Researcher: The target is acylphosphatase from Pseudomonadota: MTGVYRFRVRGRVQGVGFRQATQRRASQLGLDGWVRNLADGSVEGLAAGAPAALERLRQWLQHGPPTAWVDALDWQADAEPVEAGAGYQVRR

The starting antibody Fv, with its heavy chain (HC) and light chain (LC) each numbered sequentially, is: VH: EVQLVQSGAEVKKPGSSVKVSCKASGGTFSNDDFSWVRQAPGQGLEWMGVIDPGNGGTDYAQKFQGRVTITADESTSTAYMELSSLRSEDTAVYYCARQTLGPYSGAFAYWGQGTLVTVSS VL: NFMLTQPHSVSESPGKTVTISCTRSSGSIGDTYVQWYQQRPGSAPTTVIYRNNQLPSGVPDRFSGSIDSSSNSASLTISGLKTEDEADYYCQSLDISTLDEVFGGGTKLTVL

Predicted complex (target, then binder):
Amino acid sequence: MTGVYRFRVRGRVQGVGFRQATQRRASQLGLDGWVRNLADGSVEGLAAGAPAALERLRQWLQHGPPTAWVDALDWQADAEPVEAGAGYQVRR
Amino acid sequence: EVQLVQSGAEVKKPGSSVKVSCKASGGTFSNDDFSWVRQAPGQGLEWMGVIDPGNGGTDYAQKFQGRVTITADESTSTAYMELSSLRSEDTAVYYCARQTLGPYSGAFAYWGQGTLVTVSS
Amino acid sequence: NFMLTQPHSVSESPGKTVTISCTRSSGSIGDTYVQWYQQRPGSAPTTVIYRNNQLPSGVPDRFSGSIDSSSNSASLTISGLKTEDEADYYCQSLDISTLDEVFGGGTKLTVL
Repeated sequence: MTGVYRFRVRGRVQGVGFRQATQRRASQLGLDGWVRNLADGSVEGLAAGAPAALERLRQWLQHGPPTAWVDALDWQADAEPVEAGAGYQVRR
Repeated sequence: EVQLVQSGAEVKKPGSSVKVSCKASGGTFSNDDFSWVRQAPGQGLEWMGVIDPGNGGTDYAQKFQGRVTITADESTSTAYMELSSLRSEDTAVYYCARQTLGPYSGAFAYWGQGTLVTVSS
Repeated sequence: NFMLTQPHSVSESPGKTVTISCTRSSGSIGDTYVQWYQQRPGSAPTTVIYRNNQLPSGVPDRFSGSIDSSSNSASLTISGLKTEDEADYYCQSLDISTLDEVFGGGTKLTVL
């Protein structure tokens, strides 16, 4: 079974390697989707894959890499289609 | 360009320890995972463990738990693997392997040249 | 951790097609990505397939990867087989429950 979730991370999360760390973690977990910086200083993304992999990503996003400081995580089911096997990308 | 250069071959006695180094160049050392994978003569690849140098986190295969220690030194961009209580069956080529953010994310994209460790009495 | 089982050896003639299987013992092969590595004698492994079916730059498109959920397996297929393809091949995948990396036992490909 495959789930799709959209997330948004607020805090000191830009300029600290957050998108690259998210890409690495999501790719390790076999998730497809994308992550990007938003103009308001937050990080947004989409992740699709096995429920266990998604839960591990959600738990990791609550803290991010050691250089980051996460104040809040929004995590919501989404209907946006994601091509299986396309990989996990950093977007601008 | 990403490179991994390992320390030279070693001959060790049973019961001793060995520490192999893996110096990384290219990319950002603290953003990548570094694994150690060994291969006994004529045998397959065996994953031993990994380090995330950014937070110092490690994970070890159960077979090596208690005997292997993986460390990293960010200031020299070098990962280390130490295996203790050596036995003859630990004779193998030891590889470091790097998972990066590049186009091959999810794979061990870069490998060191390997370090032969021979354990003999 | 689950196991990844590969045939010990396979052989085929130049110009033909060979398929190397990689069967996962528990859980689903589709839970995480499968990678394939080629290792020639005396050399470190190199990636020939990543994320189930993607080719790295420089790998010929006669290499392909696939997943079959019904047999719980991954496959590496090499068409137009050349003598330079003679090597050991390993599949690899992540165990989500432990975050350990798992390699298959390896397959020696002989090109006769």

Modeller: Every structure and binding outcome here comes from computation, not experiment.

Researcher: The first candidate swaps LC S to Y at position 97 and L to F at position 99. What happens?

Modeller: LC S97 starts with a backbone hydrogen bond to target R56, which LC L99 also touches. The pair is predicted to strengthen binding and becomes the current lead. Y97 keeps the bond, while F99 spans target R25, L29 and R56. The ring's broader coverage may help, though other contacts shift too, including a new salt bridge from HC D59 to target R25.

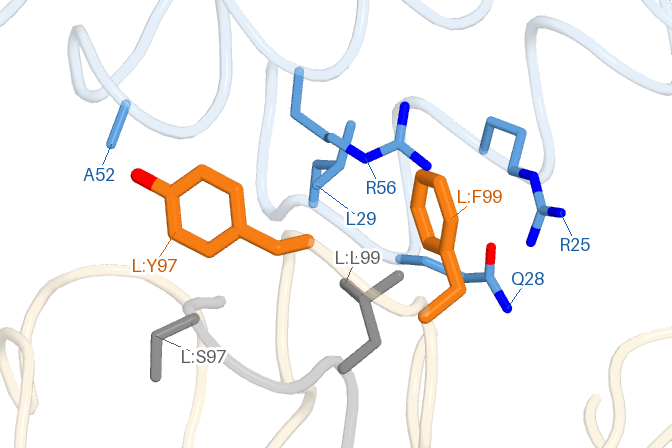
LC S to Y at position 97 and L to F at position 99, old side chains gray and new orange, with target R25, L29 and R56 in blue. These views use one predicted model apiece and draw its polar contacts as dashes; the text follows the consensus of the predictions, so the two can differ.

Researcher: What about LC D to E at position 31 with F to M at position 99?

Modeller: LC D31 only grazes the target around A50, while F99 covers the patch just described. The modelled interaction gets weaker. E31 meets target A50, and M99 touches target Q28, L29 and R56 but misses R25. Methionine may fill this surface less well than a flat ring, although either swap could be responsible.

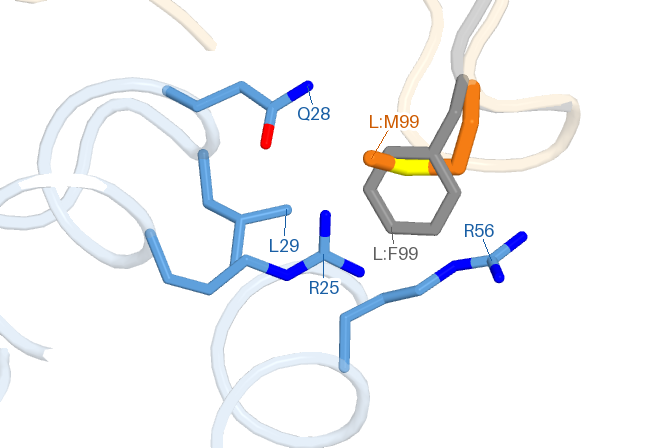
LC F to M at position 99 near target R25, Q28, L29 and R56, with the earlier binder overlaid on the new pose.

Researcher: And LC Y to L at position 33?

Modeller: LC Y33 rests against target G30, in a loop. This swap is predicted to stabilize the complex greatly, and it joins the current lead. L33 touches the same glycine, so the contacts don't explain the gain. Perhaps a smaller hydrophobic group fits better against the exposed backbone.

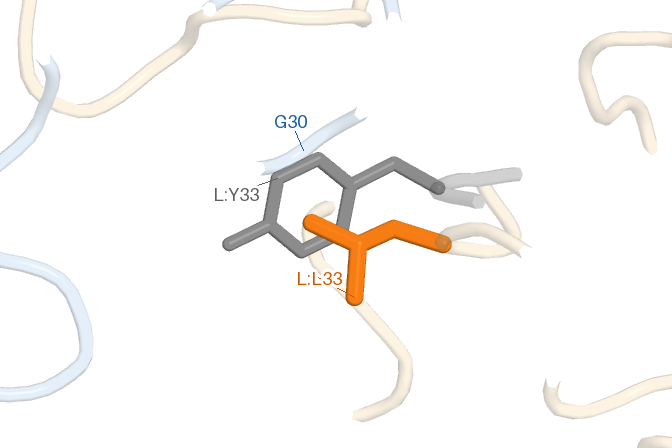
LC Y to L at position 33 beside target G30.

Researcher: Next, LC I to R at position 96 and Y to D at position 97?

Modeller: LC I96 lies against target L29, A52 and R56, and both old residues make backbone hydrogen bonds to R56. Predicted binding is far weaker. The candidate cannot be placed reliably, so its contacts are unknown. Plausibly, arginine is unwelcome on a nonpolar patch beside another arginine, but the aspartate may contribute.

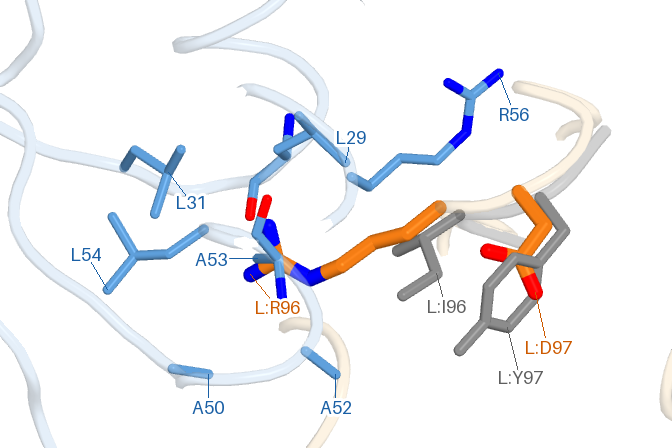
LC I to R at position 96 and Y to D at position 97, overlaid on the earlier pose near target L29, A52 and R56.

Researcher: How does HC D to T at position 52 fare with LC R to N at position 51?

Modeller: Both old residues form salt bridges, HC D52 with target R24 and LC R51 with target D32. Together the swaps are predicted to destabilize the complex. T52 still touches R24 and hydrogen-bonds to it, whereas N51 has no lasting contact. Losing one or both charge pairs is the likely cost.

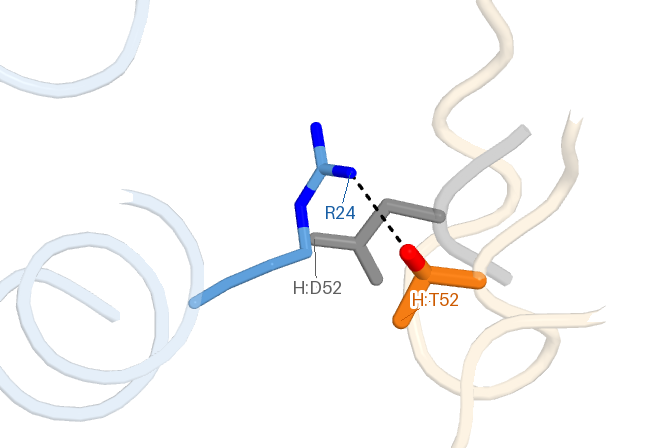
HC D to T at position 52 beside target R24.

Researcher: What does HC D to E at position 59 do?

Modeller: HC D59 pairs with target R25. Predicted binding is essentially unchanged, so the current lead stays. E59 makes the same salt bridge, suggesting that either acid can reach the flexible arginine.

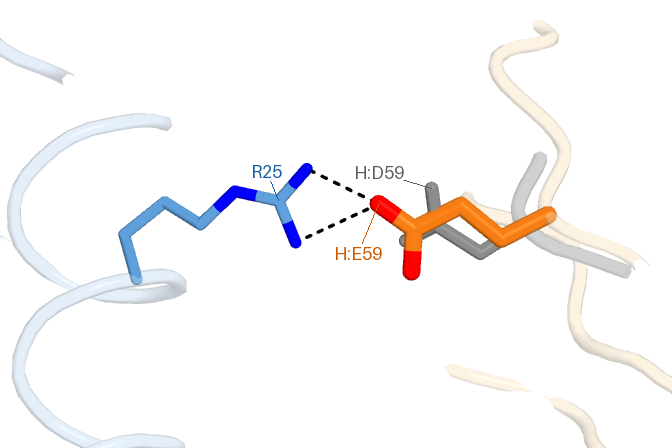
HC D to E at position 59 beside target R25.

Researcher: Suppose HC takes D to S at position 33 and D to Y at position 59?

Modeller: These aspartates form salt bridges with target R24 and R25, respectively. The candidate is predicted to weaken binding. S33 only brushes R24, and Y59 hardly reaches target R25 and W60. HC D52 picks up a bridge to R25, but apparently cannot make up for two missing acids.

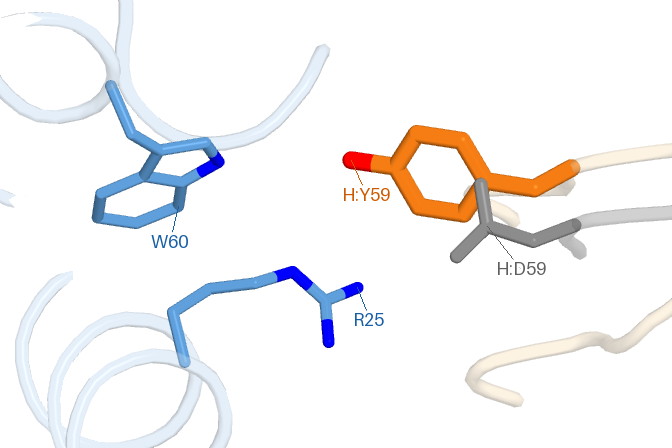
HC D to Y at position 59 near target R25 and W60.

Researcher: And LC I to V at position 96?

Modeller: LC I96 nestles among target L29, A52 and R56. Here the modelled interaction gets weaker. Valine keeps its backbone bond but loses A52, and neighbouring LC Y97 loses its bond to R56. Isoleucine's extra carbon probably helps seat this loop against the target helix.

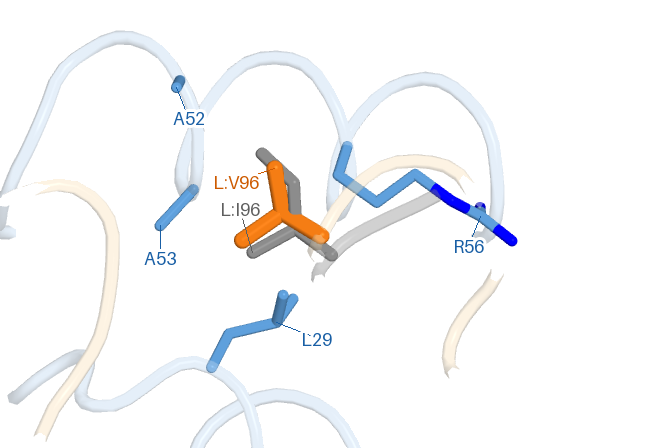
LC I to V at position 96 near target L29, A52 and R56.

Researcher: What follows from HC D to Y at position 52 plus LC R to H at position 51?

Modeller: The old residues again bridge to target R24 and D32. The complex is predicted to be about as stable, and neither swap is kept. H51 makes no consistent contact, but Y52 lies against target R24 and hydrogen-bonds to R25 and Q28. Those bonds may offset the lost charge pairing.

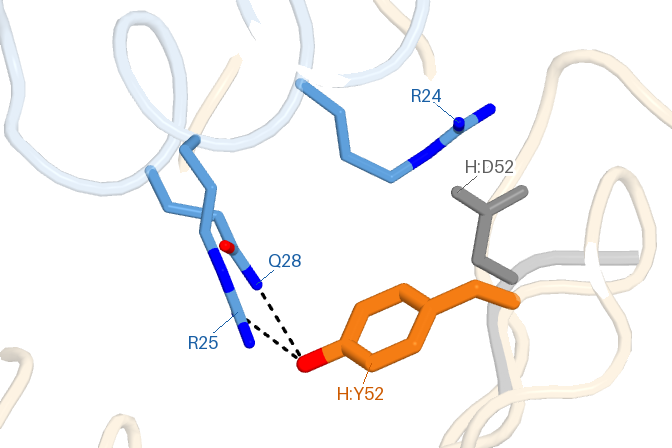
HC D to Y at position 52 near target R24, R25 and Q28.

Researcher: How about HC N to D at position 31 and LC T to N at position 32?

Modeller: HC N31 has a backbone hydrogen bond to target R24, and LC T32 skims target L29. Modelled binding holds roughly level, leaving the current lead in place. LC N32 touches L29 and bonds to the backbone of target Q28, while HC D31 disengages and the HC D59 salt bridge disappears. Gains and losses seem to cancel.

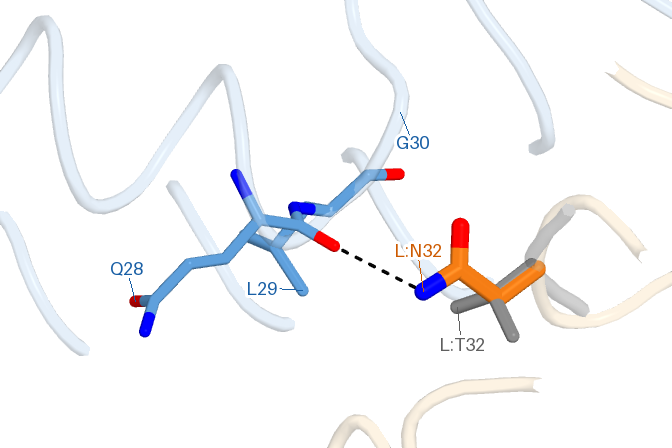
LC T to N at position 32 near target Q28, L29 and G30.

Researcher: Then HC D to I at position 52 with L to I at position 101?

Modeller: HC D52 pairs with target R24, and HC L101 touches target Q23. Little change in binding is predicted, so neither carries forward. Both isoleucines keep those partners, though the salt bridge goes. Contact with R24 may matter more than charge at position 52.

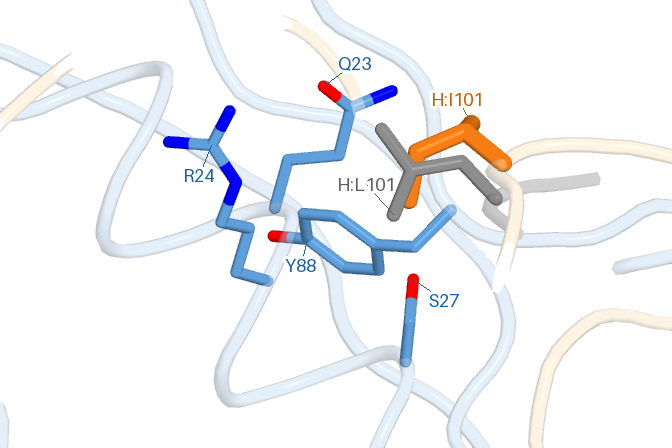
HC L to I at position 101 near target Q23, R24 and S27.

Researcher: What of HC D to Y at position 32 and LC R to K at position 51?

Modeller: HC D32 scarcely meets target R24, while LC R51 bridges to the target's own D32. These swaps are predicted to destabilize the complex. HC Y32 remains peripheral, and LC K51 loses the bridge, merely brushing target G85 and G87. Arginine's reach and shape may matter beyond its charge, though that swap isn't isolated.

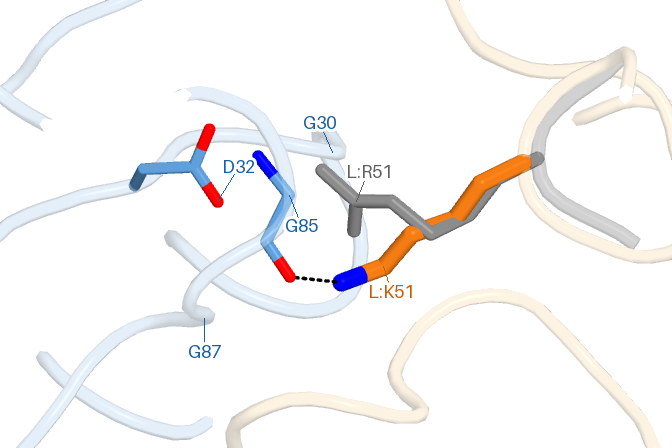
LC R to K at position 51 near target D32, G85 and G87.

Researcher: And LC T to L at position 32 with L to T at position 33?

Modeller: LC T32 lightly touches target L29, and LC L33 sits on target G30. The modelled interaction gets much weaker. L32 settles against L29, but LC L94 loses its contact there, and T33 hardly reaches G30. Short, polar threonine probably covers the glycine poorly, and the new leucine may also crowd its neighbours.

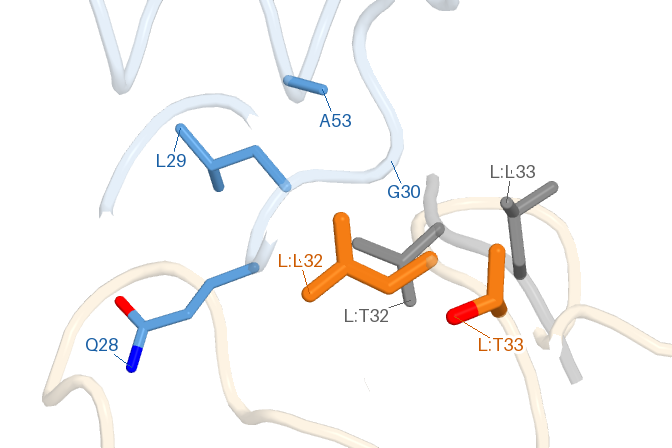
LC T to L at position 32 and L to T at position 33 near target L29 and G30.

Researcher: What happens with HC N to F at position 55 and G to V at position 102?

Modeller: Neither old residue has a persistent target contact. The pair is predicted to strengthen binding and enters the current lead. F55 lies against target G17 and Q20, while V102 grazes target Q23, A86, Y88 and Q89. Extra buried surface is the likely benefit, with each swap's share unresolved.

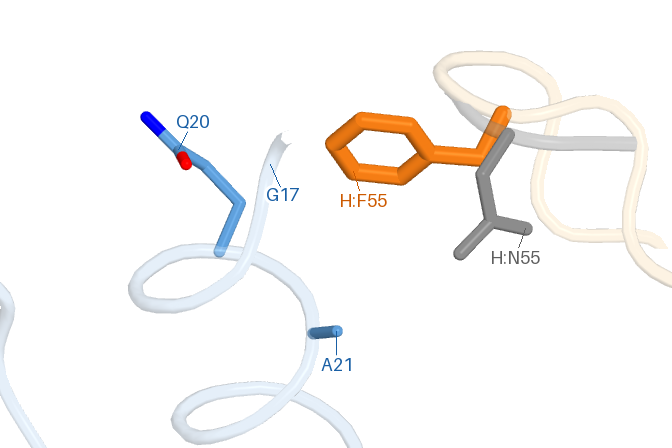
HC N to F at position 55 near target G17, Q20 and A21.

Researcher: And HC D to Q at position 52?

Modeller: HC D52 touches target R24 and forms a salt bridge with it. Predicted binding stays about the same, so aspartate remains. Q52 keeps the contact without the bridge, suggesting that this charge is dispensable, perhaps because HC D33 also pairs with R24.

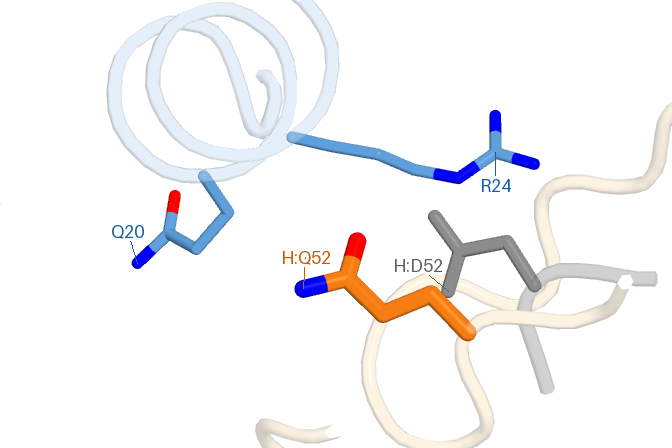
HC D to Q at position 52 near target Q20 and R24.

Researcher: Which design comes out best overall?

Modeller: The current lead, carrying LC L33, Y97 and F99 with HC F55 and V102. It has a confidently modelled interface and is predicted to bind far more strongly than the start: VH: EVQLVQSGAEVKKPGSSVKVSCKASGGTFSNDDFSWVRQAPGQGLEWMGVIDPGFGGTDYAQKFQGRVTITADESTSTAYMELSSLRSEDTAVYYCARQTLVPYSGAFAYWGQGTLVTVSS VL: NFMLTQPHSVSESPGKTVTISCTRSSGSIGDTLVQWYQQRPGSAPTTVIYRNNQLPSGVPDRFSGSIDSSSNSASLTISGLKTEDEADYYCQSLDIYTFDEVFGGGTKLTVL

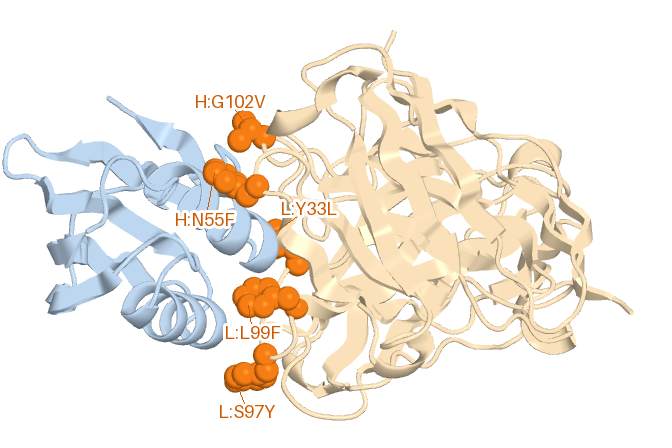
The whole final complex, target pale blue and binder pale orange, with side chains that differ from the start as orange spheres.

Researcher: So what does this target want from a binder?

Modeller: The predictions favor closely fitted hydrophobic side chains on the LC: leucine at 33 against target G30, isoleucine at 96 against target L29, A52 and R56, and aromatics at 97 and 99 around R56, with the backbone hydrogen bonds intact. They also favor HC acids at 33 and 59 facing target R24 and R25, LC arginine at 51 facing target D32, and HC F55 together with V102. HC position 52 is more forgiving, with every variant still touching R24.

They argue against putting charges at LC 96 and 97 together, shortening LC I96, pairing LC L32 with T33, removing both of those HC acids, or giving up the LC R51 salt bridge without compensating contacts.